# Fitting a nanobody to a plant nucleoside-triphosphatase homolog

A protein surface rich in charged and polar side chains is awkward to bind, because water already suits it well. A binder has to replace the hydrogen bonds it displaces while finding enough nonpolar surface to bury. That was the problem posed by this largely loop-built site on a cancer-related nucleoside-triphosphatase homolog from flowering plants (Mesangiospermae).

The target sequence, possibly one domain of the protein: MAAAPSRCLLVTGPPVSPPKPSSFPPTTASRPHAPGFWYPQGVGKTTLVMRVFETLKGSHPNLTIRGFYTREVRESGERVGFEVVTLDGRSGLLSSSKVSSPESVRWPTVGKYKVDVASLESLALPELQVKEETDLFIIDEVGKMELFSSAFFPAVMRVIEYNIPVLATIPIPRHGQDIPGVARLRNHPGAAVFTLNTGNRDMMRDTIYNQLNSLLQNR

The starting binder, a 126-residue nanobody (VHH): QVQLQESGGGLVMTGGSLRLSCAVSGRTDSVKATAWFRQAPGKEREFVSGMLYSDDSTYSADSVKDRFTISRDKTKNTVYLQMNSLKPEDTAVYYCAASLRFISSDNLKAGGRLYWGQGTQVTVSS

The predicted pose of the binder on its target:
Amino acid sequence: MAAAPSRCLLVTGPPVSPPKPSSFPPTTASRPHAPGFWYPQGVGKTTLVMRVFETLKGSHPNLTIRGFYTREVRESGERVGFEVVTLDGRSGLLSSSKVSSPESVRWPTVGKYKVDVASLESLALPELQVKEETDLFIIDEVGKMELFSSAFFPAVMRVIEYNIPVLATIPIPRHGQDIPGVARLRNHPGAAVFTLNTGNRDMMRDTIYNQLNSLLQNR
Amino acid sequence: QVQLQESGGGLVMTGGSLRLSCAVSGRTDSVKATAWFRQAPGKEREFVSGMLYSDDSTYSADSVKDRFTISRDKTKNTVYLQMNSLKPEDTAVYYCAASLRFISSDNLKAGGRLYWGQGTQVTVSS
């Protein structure tokens, strides 16, 4: 009897910094479309997840996919925080190094960033409601910032236990240890972990796409 | 909750034609596929014809592929089965079914996790 395939696919790995913007690629006269794209941009976990999302939507336009992703917010080239973006395009603050409002005094912090838990909850929690017509959840990221919300992790667990495909990102362990919520996901019996690095991103993207596609087609 | 109501069954002579209708109501914007199945006395229910709404592709069982055509009217939320050149072995209760989830053609043919109508009898006599 073959084991059932994992329905929760967790992407982890170090954040991949974009290349420094100070140089062109090497001479590539045979590549006329290179000028606006000197190095691969956003080659980390979020880029992989969104590439997979776009390929699935292209292959199966009628899929109902819910969830959210996160993206950097930059001012004058400096990263000043992160946003939560729902898959239908609504967005709001996740965290910022530039917030000085009275209510932000009590916000939790990660490094220099104050985390707007209320904003995260207002955007992410509605997208994690389990509905019969949902074919796939995308959750980028189940990480330290998001886990300051006491409502967020239970919502993630309800999604995972619902037994439909989930594609999520989690942070790489620090000092060999996950934070407790992430550890529970990584060790969940319905989860498979995919470790992204600079050498495997294309293969990993294809592997994750093929597994999700198979899960969707074999439901 | 999606609801499916078949109509159009009845008695017809060998060689004749019938058109079955399936009115789909409730959550119609969430329907991603529909299909017709049939069950003859003493037999298991079998796939007849189906449609995936992502690209309107259609699939039919080999026994009916040149005689039966599935179609839909998007504005009326109605699915049809045009049955031509009917044979006595086509006698069965015909069921309309729908999926609210993405479904492959193979799983649609297998009949899993679908919503079902109550069926309409088709009887083909010599």

All structures and changes in binding were predicted by computation, and none was confirmed by measurement. Numbering runs sequentially along each chain and follows no antibody scheme. Each variant was built on the best design so far, the incumbent, and compared with it. The first incumbent was the starting nanobody, which could not be placed on the target with confidence.

## 1. Serine 54 to asparagine, leucine 100 to glutamine

As for changing the binder's serine 54 to asparagine in CDR2 and leucine 100 to glutamine in CDR3, the nanobody ended up with weaker predicted binding. Both mutations introduced amides, one replacing a small hydroxyl side chain and the other a hydrocarbon. Neither version had a reliable pose, so contacts could not explain the loss. The pair was dropped.

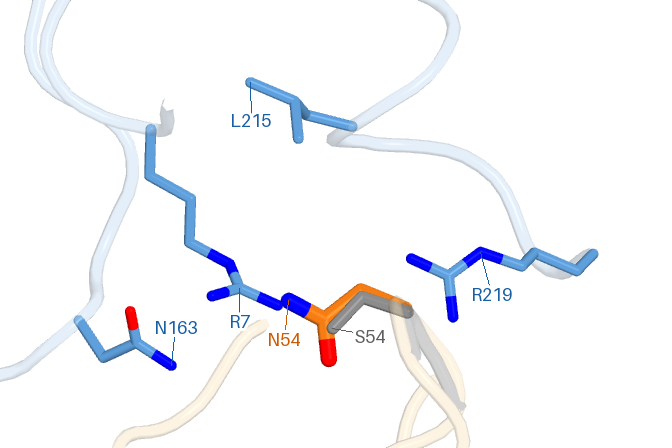
Serine 54 to asparagine, with the old binder laid onto the new pose, showing the old side chain in gray, the new in orange, and target Arg7, Asn163, Leu215 and Arg219 in blue. The close-ups each come from a single predicted structure, whose polar contacts are dashed; the discussion ignores those that don't recur across predictions.

## 2. Tyrosine 53 to phenylalanine, phenylalanine 102 to proline

Honestly, the mutant taking tyrosine 53 to phenylalanine in CDR2 and phenylalanine 102 to proline in CDR3 looked like a step backward in the predictions. The first mutation removed a hydroxyl. The second removed an aromatic ring and a backbone NH while restricting the loop's shape. Either could have mattered, and the placement stayed uncertain. Neither was kept.

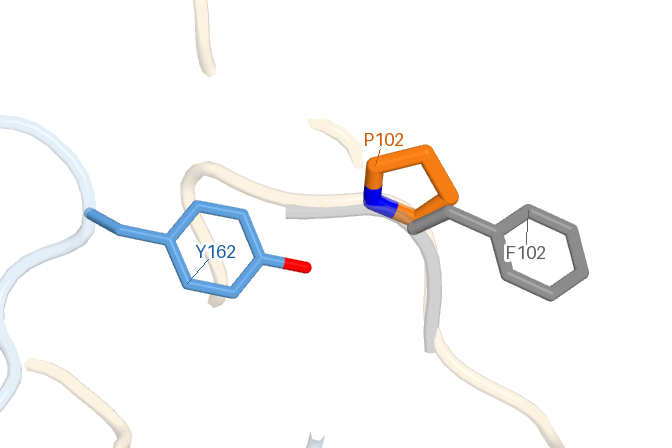
Phenylalanine 102 to proline with target Tyr162, the old binder laid onto the new pose.

## 3. Arginine 101 to phenylalanine, phenylalanine 102 to tryptophan

Carrying arginine 101 to phenylalanine and phenylalanine 102 to tryptophan, the binder was expected to attach less firmly. These neighboring mutations cost CDR3 a positive charge and gave it more aromatic bulk. Large rings generally pay off only where there is room to bury them, and no dependable pose showed whether there was. Both were discarded.

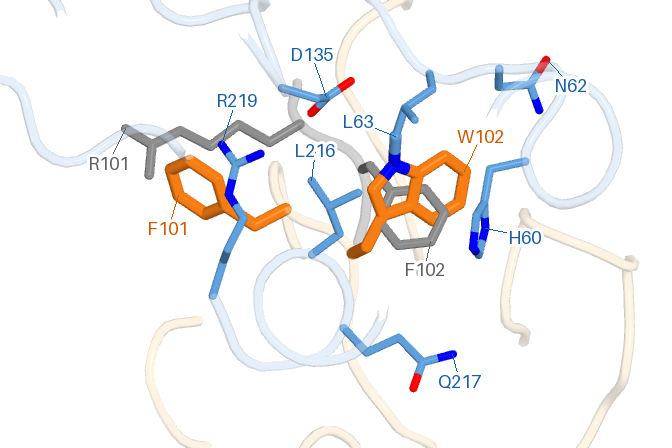
Arginine 101 to phenylalanine and phenylalanine 102 to tryptophan, with target His60, Asn62, Leu63, Asp135, Leu216, Gln217 and Arg219.

## 4. Tyrosine 53 to histidine, tyrosine 115 to glutamine

With tyrosine 53 to histidine in CDR2 and tyrosine 115 to glutamine in CDR3, the variant's computed affinity probably sank below the incumbent's. Both replacements could still form hydrogen bonds, but offered less surface for packing. The binding geometry remained unresolved, and the loss could not be assigned to either position. The incumbent stayed.

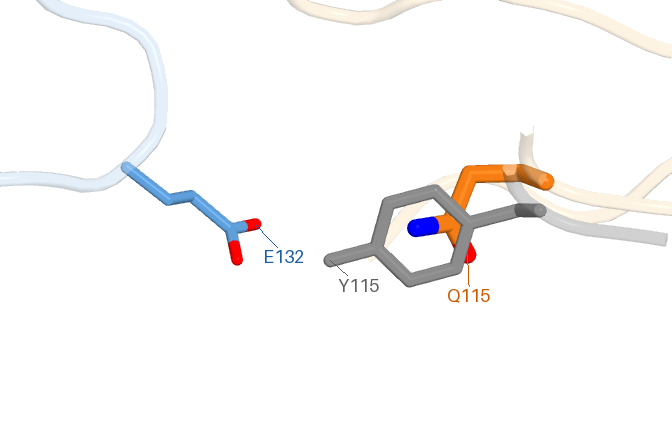
Tyrosine 115 to glutamine, with target Glu132.

## 5. Serine 54 to alanine

With serine 54 to alanine applied, modelled binding was essentially maintained. This CDR2 mutation removed only a hydroxyl, which suggested that the group contributed little in this background, although no trustworthy pose was available to check. The starting design remained the incumbent.

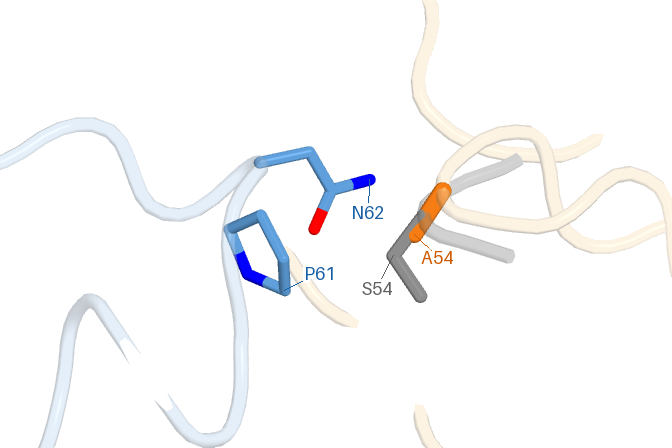
Serine 54 to alanine, with target Pro61 and Asn62.

## 6. Leucine 100 to arginine

As for leucine 100 to arginine, the binder ended up binding worse in the calculations. A compact hydrophobic side chain in CDR3 became a long, charged one. Arginine is costly to pull out of water unless its partners are well placed, which was one possible reason, but the pose was too uncertain to tell. Leu100 was retained.

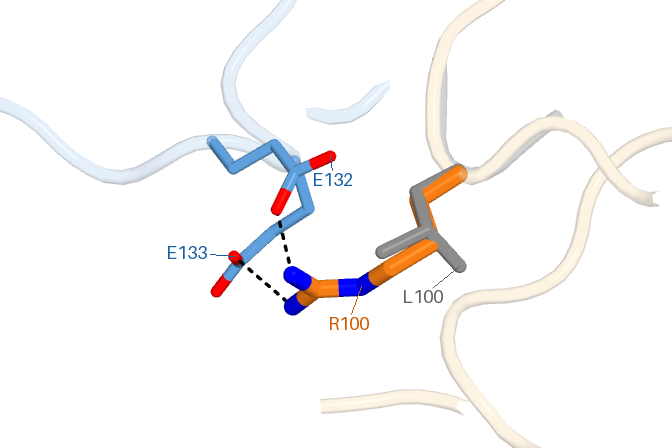
Leucine 100 to arginine, with target Glu132 and Glu133.

## 7. Phenylalanine 102 to isoleucine

The phenylalanine 102 to isoleucine mutant looked like a setback for predicted binding. This CDR3 position stayed hydrophobic, so greasiness alone was apparently insufficient. Proline and tryptophan had also appeared here in losing variants, albeit alongside other mutations. Together they hinted that phenylalanine's particular size and shape mattered, though no reliable contacts backed that up. Phe102 stayed.

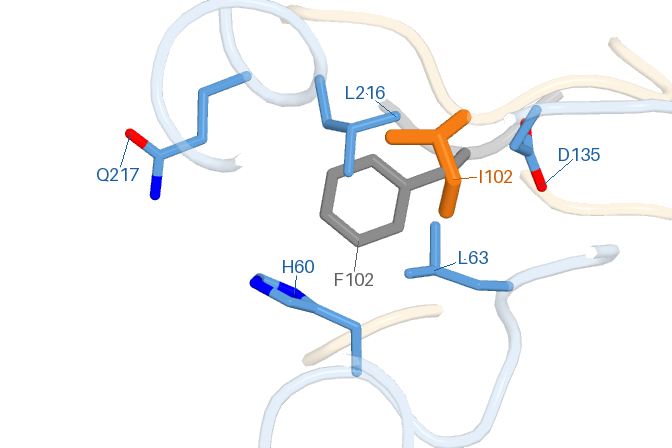
Phenylalanine 102 to isoleucine, with target His60, Leu63, Asp135, Leu216 and Gln217.

## 8. Serine 54 to tryptophan

Carrying serine 54 to tryptophan, the binder was predicted to hold the target less firmly. Since alanine had been tolerated at this CDR2 position, the large, rigid indole seemed a likelier cause than the missing hydroxyl. Without a settled pose, that remained an inference. The mutation was dropped.

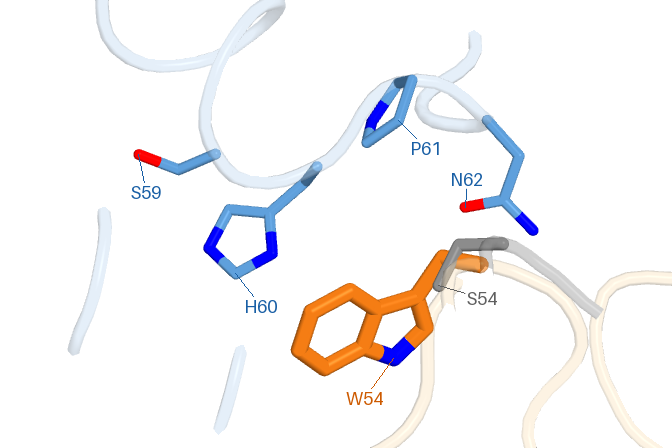
Serine 54 to tryptophan, with target Ser59, His60, Pro61 and Asn62.

## 9. Lysine 32 to arginine, leucine 100 to phenylalanine

The variant combining lysine 32 to arginine in CDR1 with leucine 100 to phenylalanine in CDR3 probably fell below the incumbent in predicted affinity. Each mutation preserved the broad chemistry, positive or hydrophobic, while introducing a larger, flatter group. Shape may therefore have been the trouble, but there were no dependable contacts to identify where. Neither was carried forward.

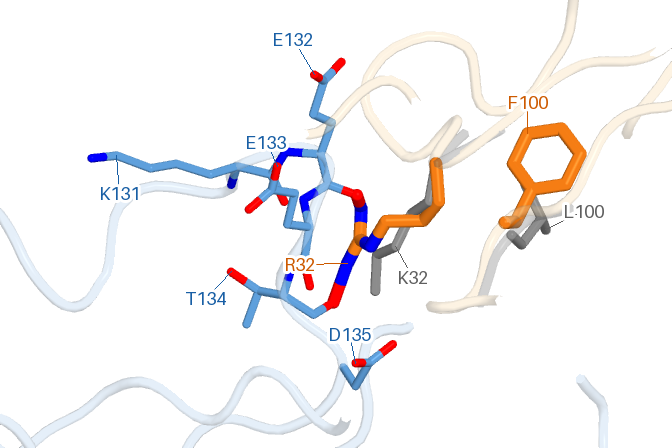
Lysine 32 to arginine and leucine 100 to phenylalanine, with target Lys131 through Asp135 and the old binder laid onto the new pose.

## 10. Tyrosine 53 to arginine, arginine 101 to leucine

With tyrosine 53 to arginine and arginine 101 to leucine applied, binding was expected to be reduced. The pair effectively moved a positive charge from CDR3 to CDR2, and the model again found no convincing placement. Every variant altering Tyr53 or Arg101 had lost, but always with a second mutation present, so neither residue was shown to be essential. Both were left as they were.

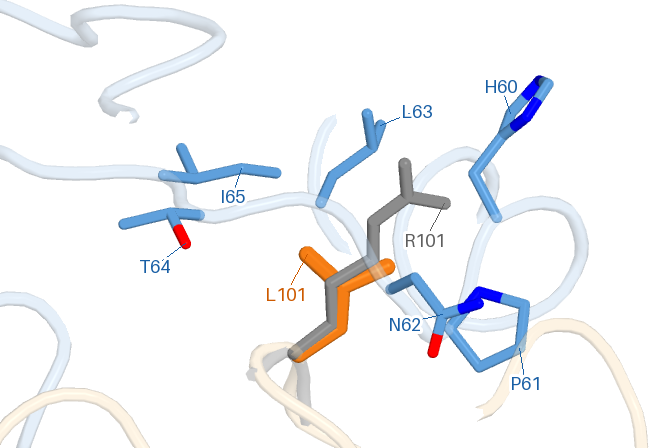
Arginine 101 to leucine, with target His60 through Ile65 and the old binder laid onto the new pose.

## 11. Serine 30 to tyrosine, serine 105 to glutamate

As for serine 30 to tyrosine in CDR1 and serine 105 to glutamate in CDR3, the binder ended up with far stronger predicted binding. Where the starting design had no reliable pose, this variant had one that could be interpreted. Its Tyr30 rested against the target's Thr64 and Glu133 and formed a hydrogen bond with target Arg66. The binder's Glu105 made no consistent contact with the target.

Tyrosine suits such a surface because its ring can cover the carbon portions of polar side chains while its hydroxyl accepts or donates a hydrogen bond. That made Tyr30 the more obvious explanation, but Glu105 could have acted through loop shape or overall charge, and neither was tested alone. Both went into the new incumbent.

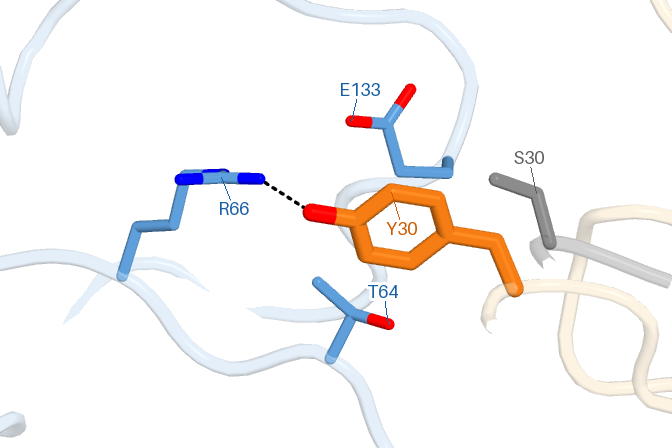
Serine 30 to tyrosine, with target Thr64, Arg66 and Glu133.

## 12. Arginine 27 to lysine, serine 54 to alanine

The mutant taking arginine 27 to lysine in CDR1 and serine 54 to alanine in CDR2 looked like an improvement in the predictions. The binder's Arg27 had formed a salt bridge with target Glu133, whereas Lys27 paired with both Glu132 and Glu133. At binder position 54, serine had grazed the target's Pro61 and Asn62, and alanine only brushed Asn62.

Elsewhere, the binder's Leu100 gained packing against target Glu132 and its Arg101 against Glu133, while its Tyr115 lost packing against Glu132. A better fit around the two glutamates was a plausible reason for the gain. Alanine alone had been neutral earlier, but in a different background, so lysine could not take sole credit. Both mutations were kept.

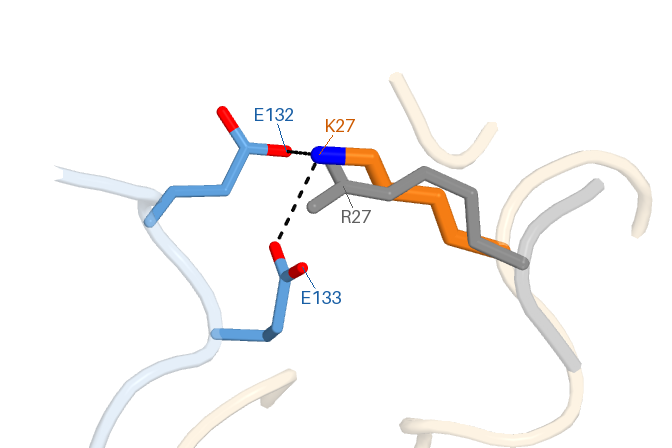
Arginine 27 to lysine, with target Glu132 and Glu133.

## 13. Leucine 100 to isoleucine

Carrying leucine 100 to isoleucine, the binder was predicted to attach more firmly. Both isomers lay against the target's Glu132 and Glu133. Meanwhile, the binder's Lys27 gained packing against Glu133 and lost its salt bridge with Glu132, so that extra bridge was evidently dispensable.

These contacts did not clearly explain the gain. Isoleucine branches closer to the backbone, which may have steadied CDR3 or fitted the glutamates' methylene groups better. A preference for a compact aliphatic residue would also fit the earlier losses with arginine and, in paired mutations, glutamine and phenylalanine. Ile100 joined the incumbent.

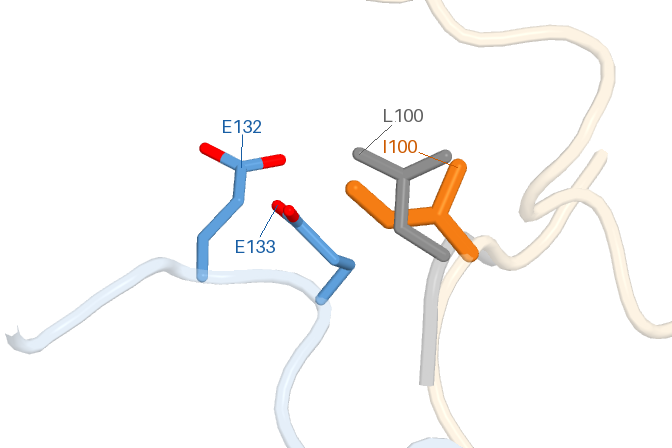
Leucine 100 to isoleucine, with target Glu132 and Glu133.

## 14. Alanine 54 to glutamine

The alanine 54 to glutamine variant's computed affinity probably stayed level with the incumbent's. In the incumbent, Ala54 sat against target Pro61. Gln54 packed against both His60 and Pro61, and made hydrogen bonds to His60 and the backbone of Ser59.

The added contacts brought no clear benefit, perhaps because they only repaid the cost of desolvating and immobilizing a flexible amide. Ala54 was retained.

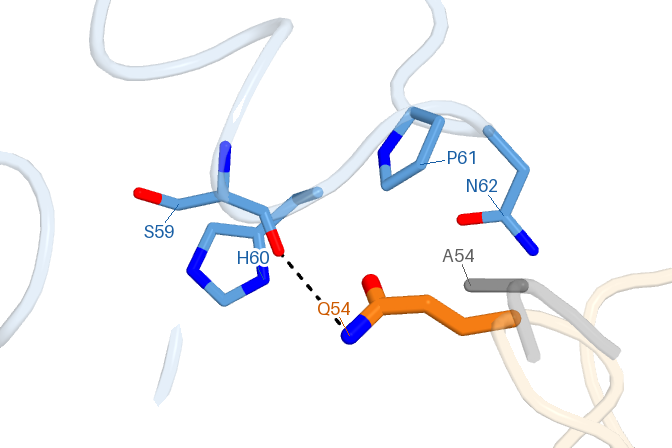
Alanine 54 to glutamine, with target Ser59, His60, Pro61 and Asn62.

## The best design and what this target wants

The best design overall was variant 13: QVQLQESGGGLVMTGGSLRLSCAVSGKTDYVKATAWFRQAPGKEREFVSGMLYADDSTYSADSVKDRFTISRDKTKNTVYLQMNSLKPEDTAVYYCAASIRFISEDNLKAGGRLYWGQGTQVTVSS

It differed from the start by Lys27, Tyr30, Ala54, Ile100 and Glu105. Its predicted binding was far stronger, although the modelled interface was only moderately confident.

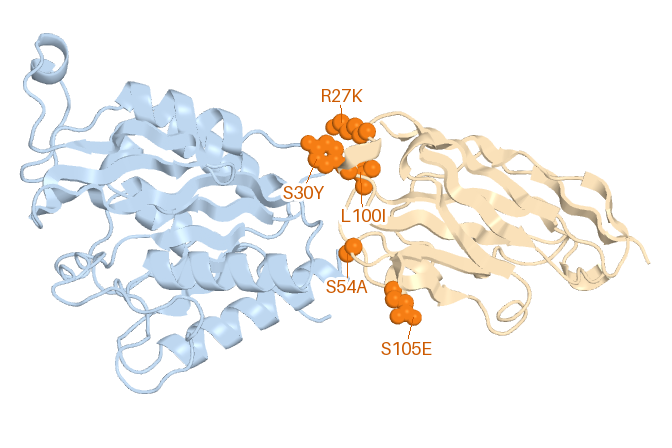
The whole final complex, with the target in pale blue, the binder in pale orange, and side chains that differ from the start as orange spheres.

The predictions favored a binder that surrounded the target's acidic residues with both charge and packing. In CDR1, Lys27 formed a salt bridge with target Glu133, while Lys32 formed one with Asp135, hydrogen-bonded to Thr64 and lay against Asn62 and Leu63. Tyr30 supplied an aromatic face over Thr64 and Glu133, though its hydrogen bond to Arg66 was absent from the final model.

In CDR3, the predictions favored a compact, branched hydrophobe at position 100, against target Glu132 and Glu133. Arg101 also packed there, despite sitting close to the like charge of target Arg219, and Tyr115 hydrogen-bonded to Glu132. Phenylalanine was preferred at 102, where it touched the target's His60, Leu63, Asp135, Leu216 and Gln217 and made a backbone hydrogen bond to Asp135. The binder's small polar Ser104 and Asn107 met target Gln217, through packing and a hydrogen bond to its backbone, respectively.

At binder position 54, beside target Pro61, alanine was enough and glutamine added no clear gain. The clearest mutations to avoid were tryptophan at 54, arginine at 100 and isoleucine at 102, each unfavorable alone, though only tested before the pose was reliable. Overall, the predictions favored well-placed lysines and closely fitting hydrocarbon and aromatic surfaces over simply adding bulk, charge or hydrogen bonds.